# Designing a minibinder for the edge of a dual OB protein

A tyrosine sits on a loop just past the end of a strand, with an arginine beside it. This is our site on the target, a dual OB-containing domain protein from Enterobacterales.

Here is the target: MNTDVIILSRTKMSGDKICVGGLDLNSGKMLRLLDNRASALTSAYPYSIGETYSIEFAERYQVAAPHVEDVAVYDYSLAKSFNKVDLDTIVHKHSGTYNNLSELFSGKLHWQNSKGYALESDPPEFSVQIAKINKILVRNGTDFQEFGSLNPRKVKYVGELDINRLPSRINPGTPIRFSLARPWDKDNNGIKVCYLQLSGVYI

And here is our starting minibinder, 74 residues long: MRGKAYLRERGRRYEVPVELEPTASGELVFDLEARNLETGARLRRVERAPATDDEGEILHLDVRLARRLLAEMP

Predicted starting complex, target first:
């Protein structure tokens, strides 16, 4: 049995780099696919959402929560072209249900200016989850936000499709891939945080 | 430090847990245990390599040592 990974997300990072997420169909683990030296991939990599790749990989020796999903990929080949049924089956099987965005990542998110993040000093044990939110999430610019809340929480959309090609509302029961960005000192105050991102919507 | 590689060799699949320890001399000690996932066959080896702190170089050495060990397995 080969280790096969179905691709769940492909997001642009700074420069020519991309972040690719998938699920190992044999272990059920979420993976973040890196190159053979455990570095970020370039946009030249062929991984596409809903495709399945057969991979050879190694776990990293030094992994820090929350980014525990990183693997160094030594070989890859397309095992199965895009398959909607496979994608839907996987994202529904591996989703949890939550009342609102503050329950994500074991409740370890902090909220400032309606944006969520995790602290390096008190991280959750994972950086990726698929979740169904029991609130409507409404598109607002580059964000989705909780509908009908007095203090709506927002999450930046970083998925592959242009946000304007998604529905303007994401209904409860829709599987959504949430992720934590790499630690970043956005405010240049010496404190790095992992911002909450919405990296996939599976309709 | 503990890691694991999932490799194919001669059309067969192997899992190779690795325990990595630096020594006082700066050398790296790799304790590898290869397992054929189809048959359950195992082979263990301890290897030494020059020091480095570059994780990418360590992963390259790890995989290289693992493939050498796999070449000795059915």
């Amino acid at each position: 049995m080969n280790t096969d990974v179905i691709i769940l997300s492909r997001t642009k990072m700074s420069g020519d780099k991309i972040c690719v997420g998938g699920l190992d169909l044999n272990s059920g683990k979420m993976l973040r696919l890196l190159d053979n030296r455990a570095s970020a991939l370039t946009s030249a990599y062929p991984y596409s959402i809903g495709e399945t790749y057969s991979i050879e990989f190694a776990e990293r020796y030094q992994v820090a929560a929350p980014h525990v999903e990183d693997v160094a990929v030594y070989d890859y080949s397309l095992a199965k072209s895009f398959n909607k049924v496979d994608l839907d089956t996987i994202v529904h099987k591996h989703s949890g249900t939550y009342n609102n965005l503050s329950e994500l990542f074991s409740g370890k998110l902090h909220w400032q200016n309606s944006k969520g993040y995790a602290l390096e000093s008190d991280p959750p044990e994972f950086s990726v989850q698929i979740a169904k939110i029991n609130k409507i999430l409404v598109r607002n610019g580059t964000d989705f936000q909780e509908f009908g809340s007095l203090n709506p929480r927002k999450v930046k959309y970083v998925g592959e499709l242009d946000i304007n090609r998604l529905p303007s509302r994401i209904n409860p029961g829709t599987p959504i891939r949430f992720s934590l960005a790499r630690p970043w000192d956005k405010d240049n105050n010496g404190i790095k945080v992992c911002y909450l991102q919405l990296s996939g919507v599976y309709i | 430090m503990r890691g694991k590689a999932y490799l194919r060799e001669r059309g067969r699949r192997y899992e190779v847990p690795v325990e990595l320890e630096p020594t006082a001399s700066g050398e790296l000690v790799f304790d590898l245990e290869a397992r054929n996932l189809e048959t359950g066959a195992r082979l263990r080896r301890v290897e030494r390599a020059p020091a480095t702190d570059d994780e990418g170089e360590i992963l390259h050495l790890d995989v290289r040592l693992a493939r050498r060990l796999l070449a000795e397995m059915p």

That tyrosine is target Tyr61, and binder Met1, Val18, Leu20, Ile58, Leu59 and Asp62 gather around it. The binder's first strand pairs with the backbone of target Phe57 and Glu59, while its helix reaches target Arg37, Glu56, Arg60 and Tyr74.

At each step we mutate the best binder so far, which we call the parent. All structures and binding effects here are computed, and none has been tested experimentally.

## Arg8 to Ala and Leu59 to Gly

The binder with Arg8 to Ala and Leu59 to Gly is predicted to be a far weaker hit than the parent. Arg8 lies against target Asn2 and Glu56, and Leu59 against target Tyr61, but the variant cannot be placed reliably. Lost packing or a helix loosened by glycine could be responsible.

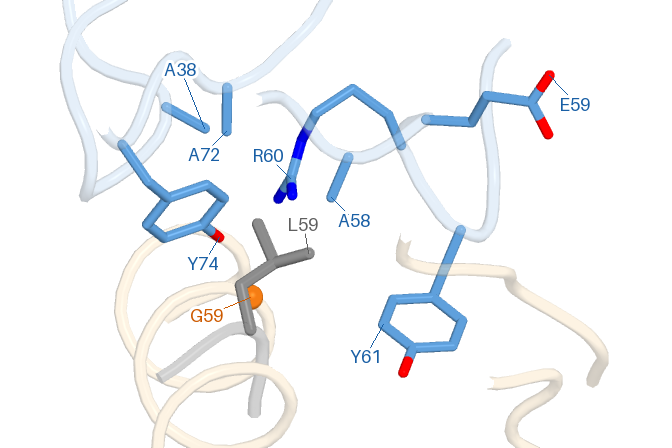
Leu59 to Gly, with the old side chain gray, the new residue orange, and target residues including Arg60, Tyr61 and Tyr74 blue. In every panel, a dashed line is a polar contact in that particular model; only those that persist from model to model count as bonds in the text.

## Asp62 to Asn and Arg67 to Ala

With Asp62 to Asn and Arg67 to Ala, the modelled interaction suffers. In the parent, Asp62 hydrogen-bonds to target Tyr61, and Arg67 forms a salt bridge with target Glu56. Removing both charges may weaken the helix's hold, though the variant gives us no dependable pose to inspect.

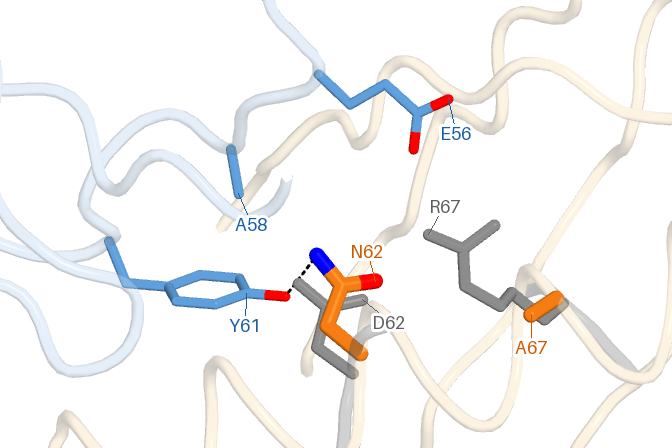
Asp62 to Asn and Arg67 to Ala, with target Glu56, Ala58 and Tyr61.

## Tyr6 to Phe

Under Tyr6 to Phe, interaction with the target is expected to be favoured. Either ring rests on target Phe57, with the same backbone hydrogen bond, so the hydroxyl appears unnecessary. Binder Leu7 also gains contact with target Glu56, while binder Glu55 loses its packing against target Arg60. We carry Phe6 forward.

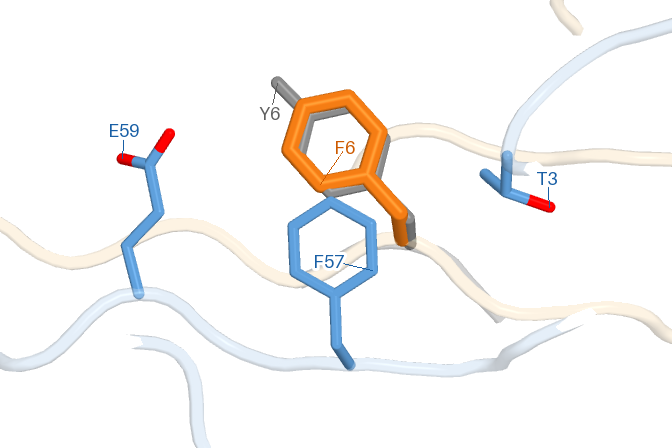
Tyr6 to Phe, with target Thr3, Phe57 and Glu59.

## Ala5 to Phe, His60 to Gln and Asp62 to Leu

Together, Ala5 to Phe, His60 to Gln and Asp62 to Leu severely compromise predicted affinity. The parent's Ala5 touches target Ala58, its His60 meets target Asn36, Arg37 and Tyr74, and its Asp62 bonds to target Tyr61. Leucine cannot make that side-chain bond, but with three mutations and an uncertain pose, we cannot assign blame.

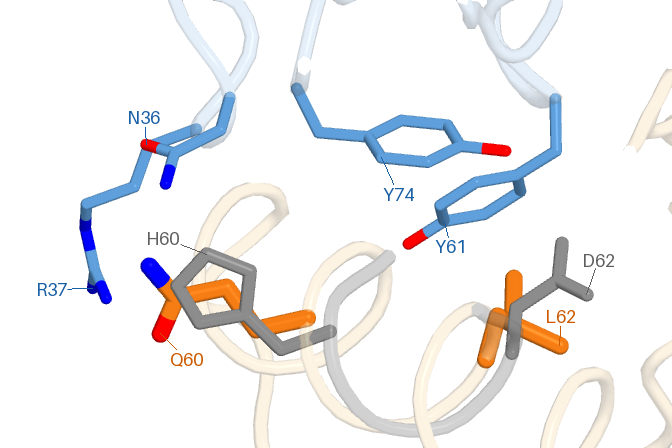
His60 to Gln and Asp62 to Leu, with target Asn36, Arg37, Tyr61 and Tyr74.

## Arg8 to Ile and Arg13 to Ile

Built from the parent, the Arg8 to Ile and Arg13 to Ile variant is computed to be much the weaker binder. Arg8 hydrogen-bonds to target Thr3 and Ser54, and Arg13 lies along target Met1 and Asn2. No convincing complex emerges with the isoleucines, which plausibly lack the reach and polarity for this patch.

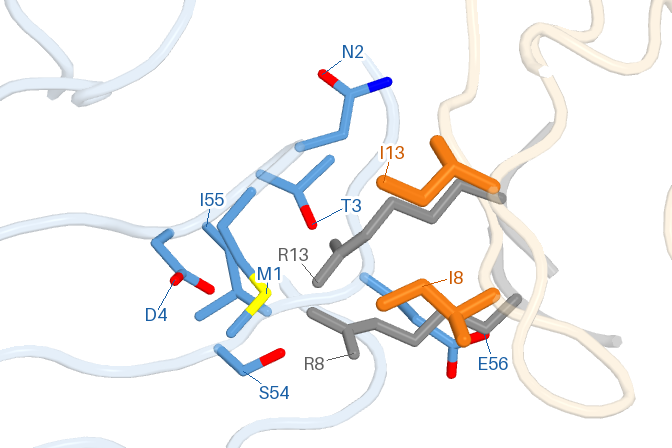
Arg8 to Ile and Arg13 to Ile, laid onto the parent's pose, with target Met1 through Asp4 and Ser54 through Glu56.

## Glu55 to Asp

The binder with Glu55 to Asp is a far weaker predicted hit than the parent. Glu55 makes a salt bridge with target Arg60. Aspartate keeps the charge but is one carbon shorter, so reach may be what matters. That remains an inference, because the variant's placement is unresolved.

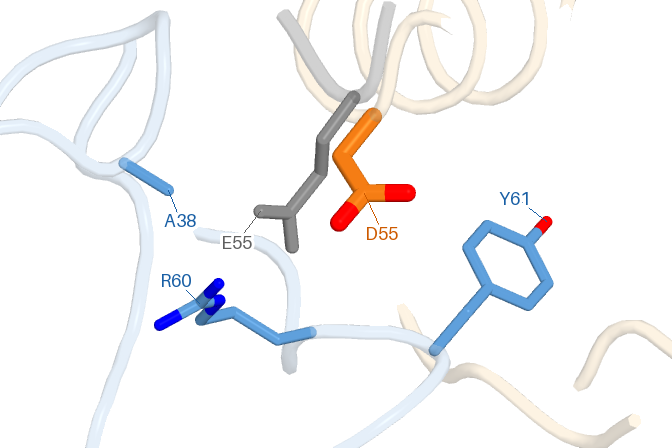
Glu55 to Asp, with target Ala38, Arg60 and Tyr61.

## Gly3 to Asn and Ala5 to Leu

The computed interaction benefits from Gly3 to Asn and Ala5 to Leu. Where glycine only grazes target Tyr61, asparagine hydrogen-bonds to the backbone of target Glu59 and Arg60 and nestles against all three residues. Leu5 keeps alanine's contact with target Ala58, and binder Leu59 shifts from target Tyr61 to Arg37. The new bonds are an attractive explanation, but the mutations arrive together. We keep both.

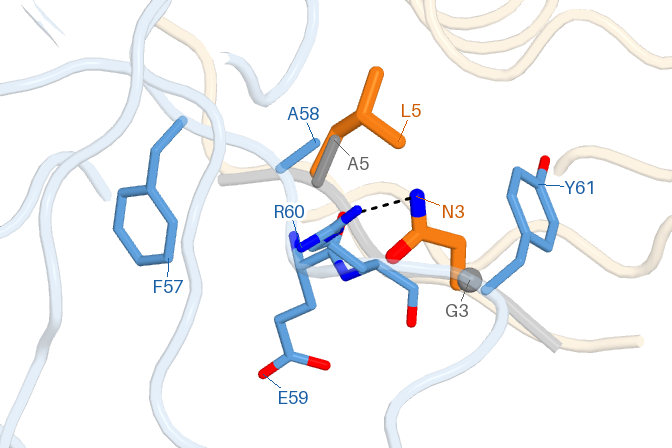
Gly3 to Asn and Ala5 to Leu, with target Phe57 through Tyr61.

## Met1 to Arg and Pro17 to Asp

Under Met1 to Arg and Pro17 to Asp, binding is predicted to be disfavoured. Binder Met1 covers target Tyr61 and Gln62, whereas arginine hardly brushes the tyrosine. Binder position 17 has no lasting contact in either form, so suspicion falls on the lost methionine packing.

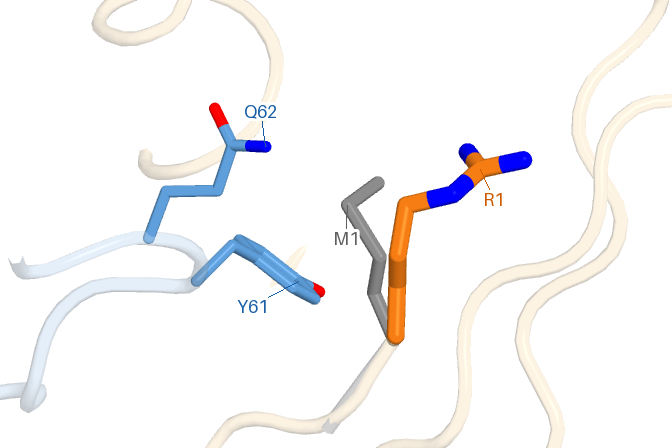
Met1 to Arg, with target Tyr61 and Gln62.

## Met1 to Tyr and Arg13 to Asn

The mutations Met1 to Tyr and Arg13 to Asn sharply reduce modelled affinity. Yet the new tyrosine still meets target Tyr61 and Gln62, and the asparagine still meets target Met1 and Asn2, adding a bond to the former's backbone. Binder Phe6 loses its touch on target Glu59, but the contacts do not explain so large a drop.

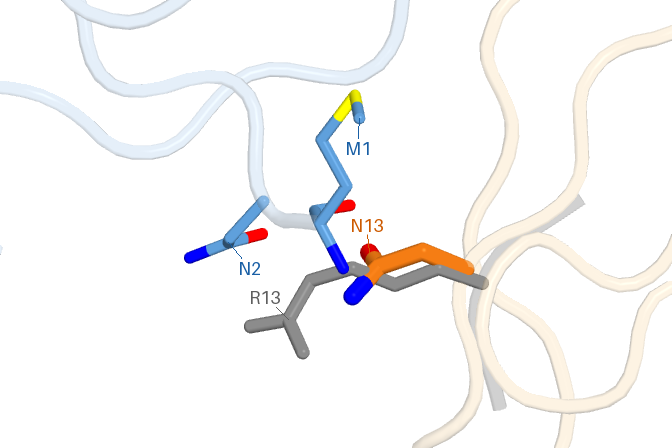
Arg13 to Asn, with target Met1 and Asn2.

## Glu47 to Asp, Glu57 to Asp and Leu61 to Ala

Adding Glu47 to Asp, Glu57 to Asp and Leu61 to Ala to the parent gives a stronger predicted binder. Glu57 scarcely reaches target Arg37, but Asp57 forms a salt bridge with it, and binder His60 gains a hydrogen bond and packing there. The shorter acid may suit this spot, although the other two mutations, which make no stable target contact, could contribute. All three stay.

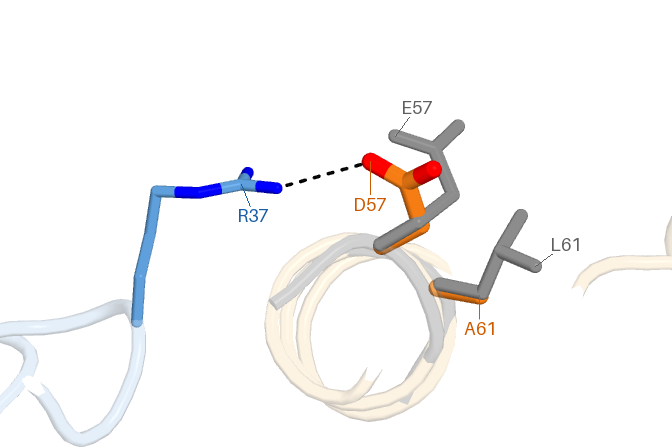
Glu57 to Asp and Leu61 to Ala, with target Arg37.

## Asp62 to Ala

The binder with Asp62 to Ala is expected to be a weaker hit than the parent. Alanine gives up both the hydrogen bond and the packing with target Tyr61, and binder Asn3 lets go of target Arg60. This single mutation suggests that the aspartate helps hold the target's loop.

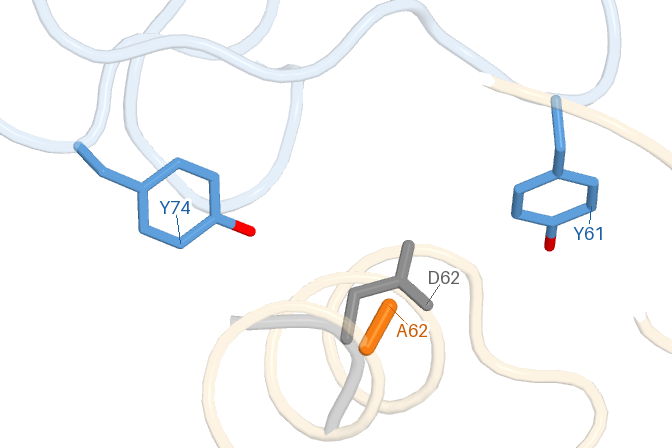
Asp62 to Ala, with target Tyr61 and Tyr74.

## Asn3 to Ala and Leu20 to Glu

With Asn3 to Ala and Leu20 to Glu, the predicted interaction suffers badly. Alanine loses the bonds to the backbone of target Glu59 and Arg60. Glutamate drops leucine's contact with target Tyr61, and binder Ile58 leaves that ring too. Lost hydrogen bonds and lost nonpolar cover could both matter.

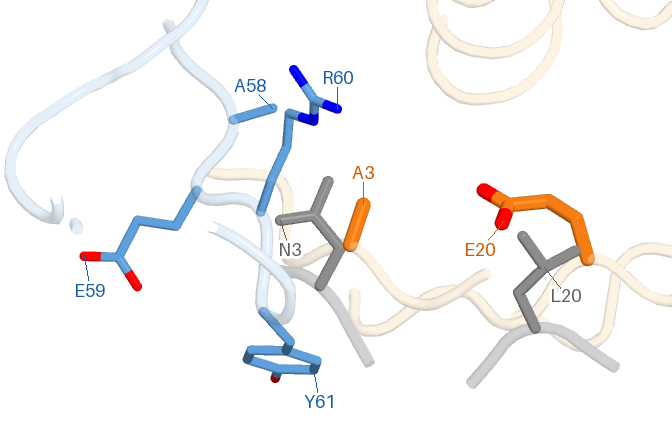
Asn3 to Ala and Leu20 to Glu, with target Ala58 through Tyr61.

## Pro17 to Asp and Leu65 to Phe

Under Pro17 to Asp and Leu65 to Phe, modelled binding is essentially unaffected. Neither position engages the target consistently, before or after. Binder Arg13 picks up contact with target Asn2, while binder His60 loses its bond to target Arg37. The parent stays.

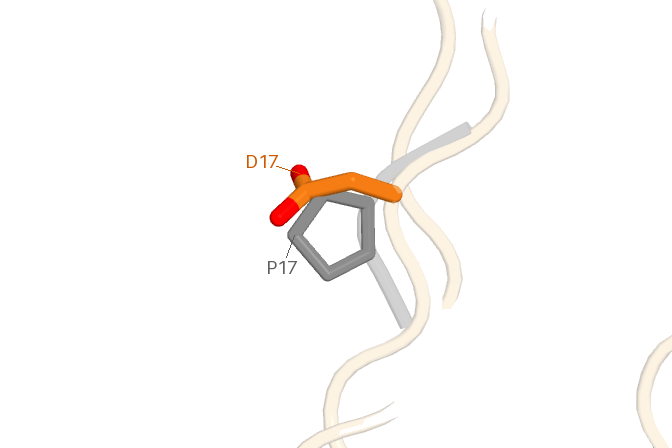
Pro17 to Asp, with no target residue near enough to draw.

## Leu37 to Pro

The Leu37 to Pro mutation leaves predicted affinity about the same. This binder loop loses its contact with target Met1, and binder Leu5 and Leu7 come away from target Tyr74. Those contacts seem to count for little here. We retain the parent's leucine.

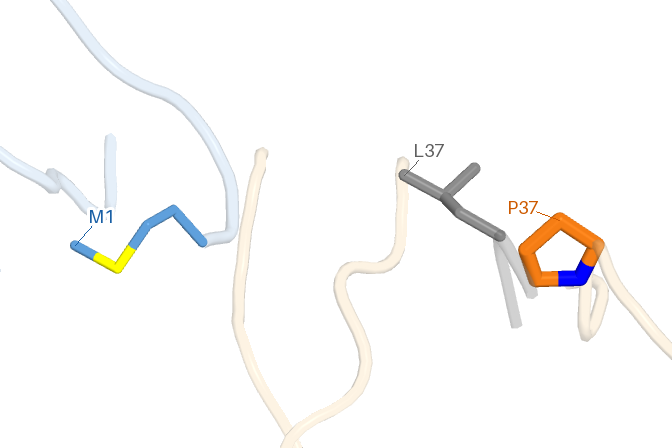
Leu37 to Pro, with target Met1.

## Met1 to Arg and Asn36 to Asp

Made from the same parent, the Met1 to Arg and Asn36 to Asp variant is computed to be the weaker binder. Arginine lies against target Tyr61 but loses methionine's contact with target Gln62, and binder position 36 stays off the interface. Two different pairings now cast doubt on this arginine, though neither isolates it.

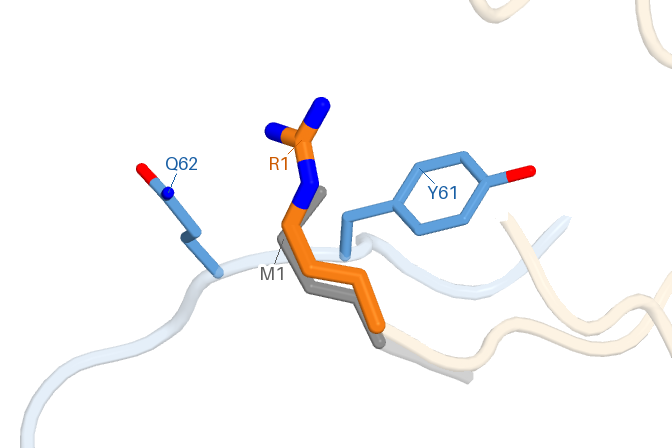
Met1 to Arg, beside target Tyr61 and Gln62.

## Glu9 to His and Leu65 to Phe

The binder with Glu9 to His and Leu65 to Phe is a stronger predicted hit than the parent. Neither position, in the first strand and the helix respectively, holds a target contact before or after. Binder Arg13 gains packing on target Met1, and binder Leu7 leaves target Tyr74, which does little to explain the gain. Phe65 also appears in an earlier neutral pair, but that does not prove His9 responsible. We keep both.

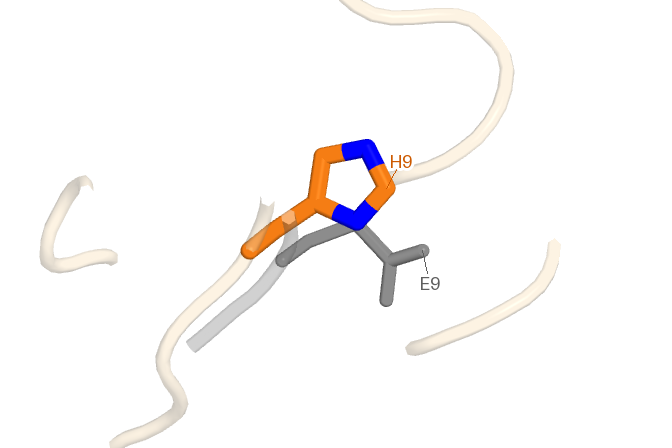
Glu9 to His, with no target residue within drawing range.

## What this target wants

That gives us our best design, predicted to bind far better than the start, with a confidently modelled interface. It carries Gly3 to Asn, Ala5 to Leu, Tyr6 to Phe, Glu9 to His, Glu47 to Asp, Glu57 to Asp, Leu61 to Ala and Leu65 to Phe.

Here is its sequence: MRNKLFLRHRGRRYEVPVELEPTASGELVFDLEARNLETGARLRRVDRAPATDDEGDILHADVRFARRLLAEMP

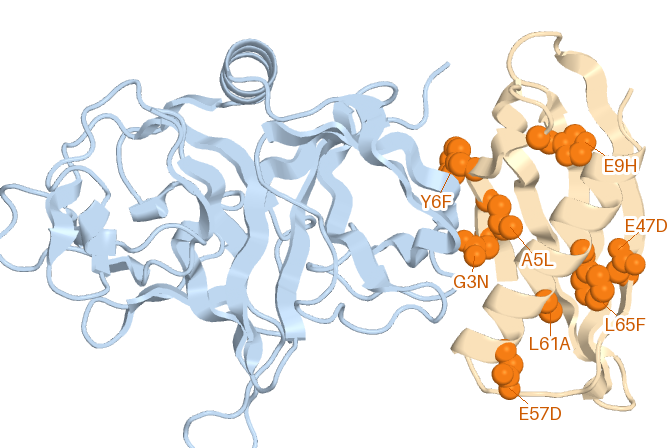
The final complex, with the target pale blue, the binder pale orange and the changed side chains as orange spheres.

So what do the predictions favour? First, a binder strand paired through positions 4 and 6 with target Glu59 and Phe57. Phenylalanine is preferred to tyrosine at 6. Asparagine at 3, bonding to the target's loop, is favoured together with leucine at 5.

Second, they favour nonpolar cover for target Tyr61, from binder Met1, Leu20 and Ile58, with binder Asp62 supplying a hydrogen bond.

Third, they favour well-placed charges. In the final model, binder Glu55 pairs with target Arg60, binder Asp54 and Asp57 with target Arg37, binder Arg8 with target Asp4, and binder Arg67 with target Glu56. Length appears to matter, so consider each acid separately.

The clearest things to avoid in the binder are shortening Glu55 and trimming Asp62 to alanine. With less certainty, because the mutations come in groups, the predictions also discourage replacing its Met1, Asn3, Arg8, Arg13 or Arg67, putting a charge at 20, or placing glycine in the helix at 59.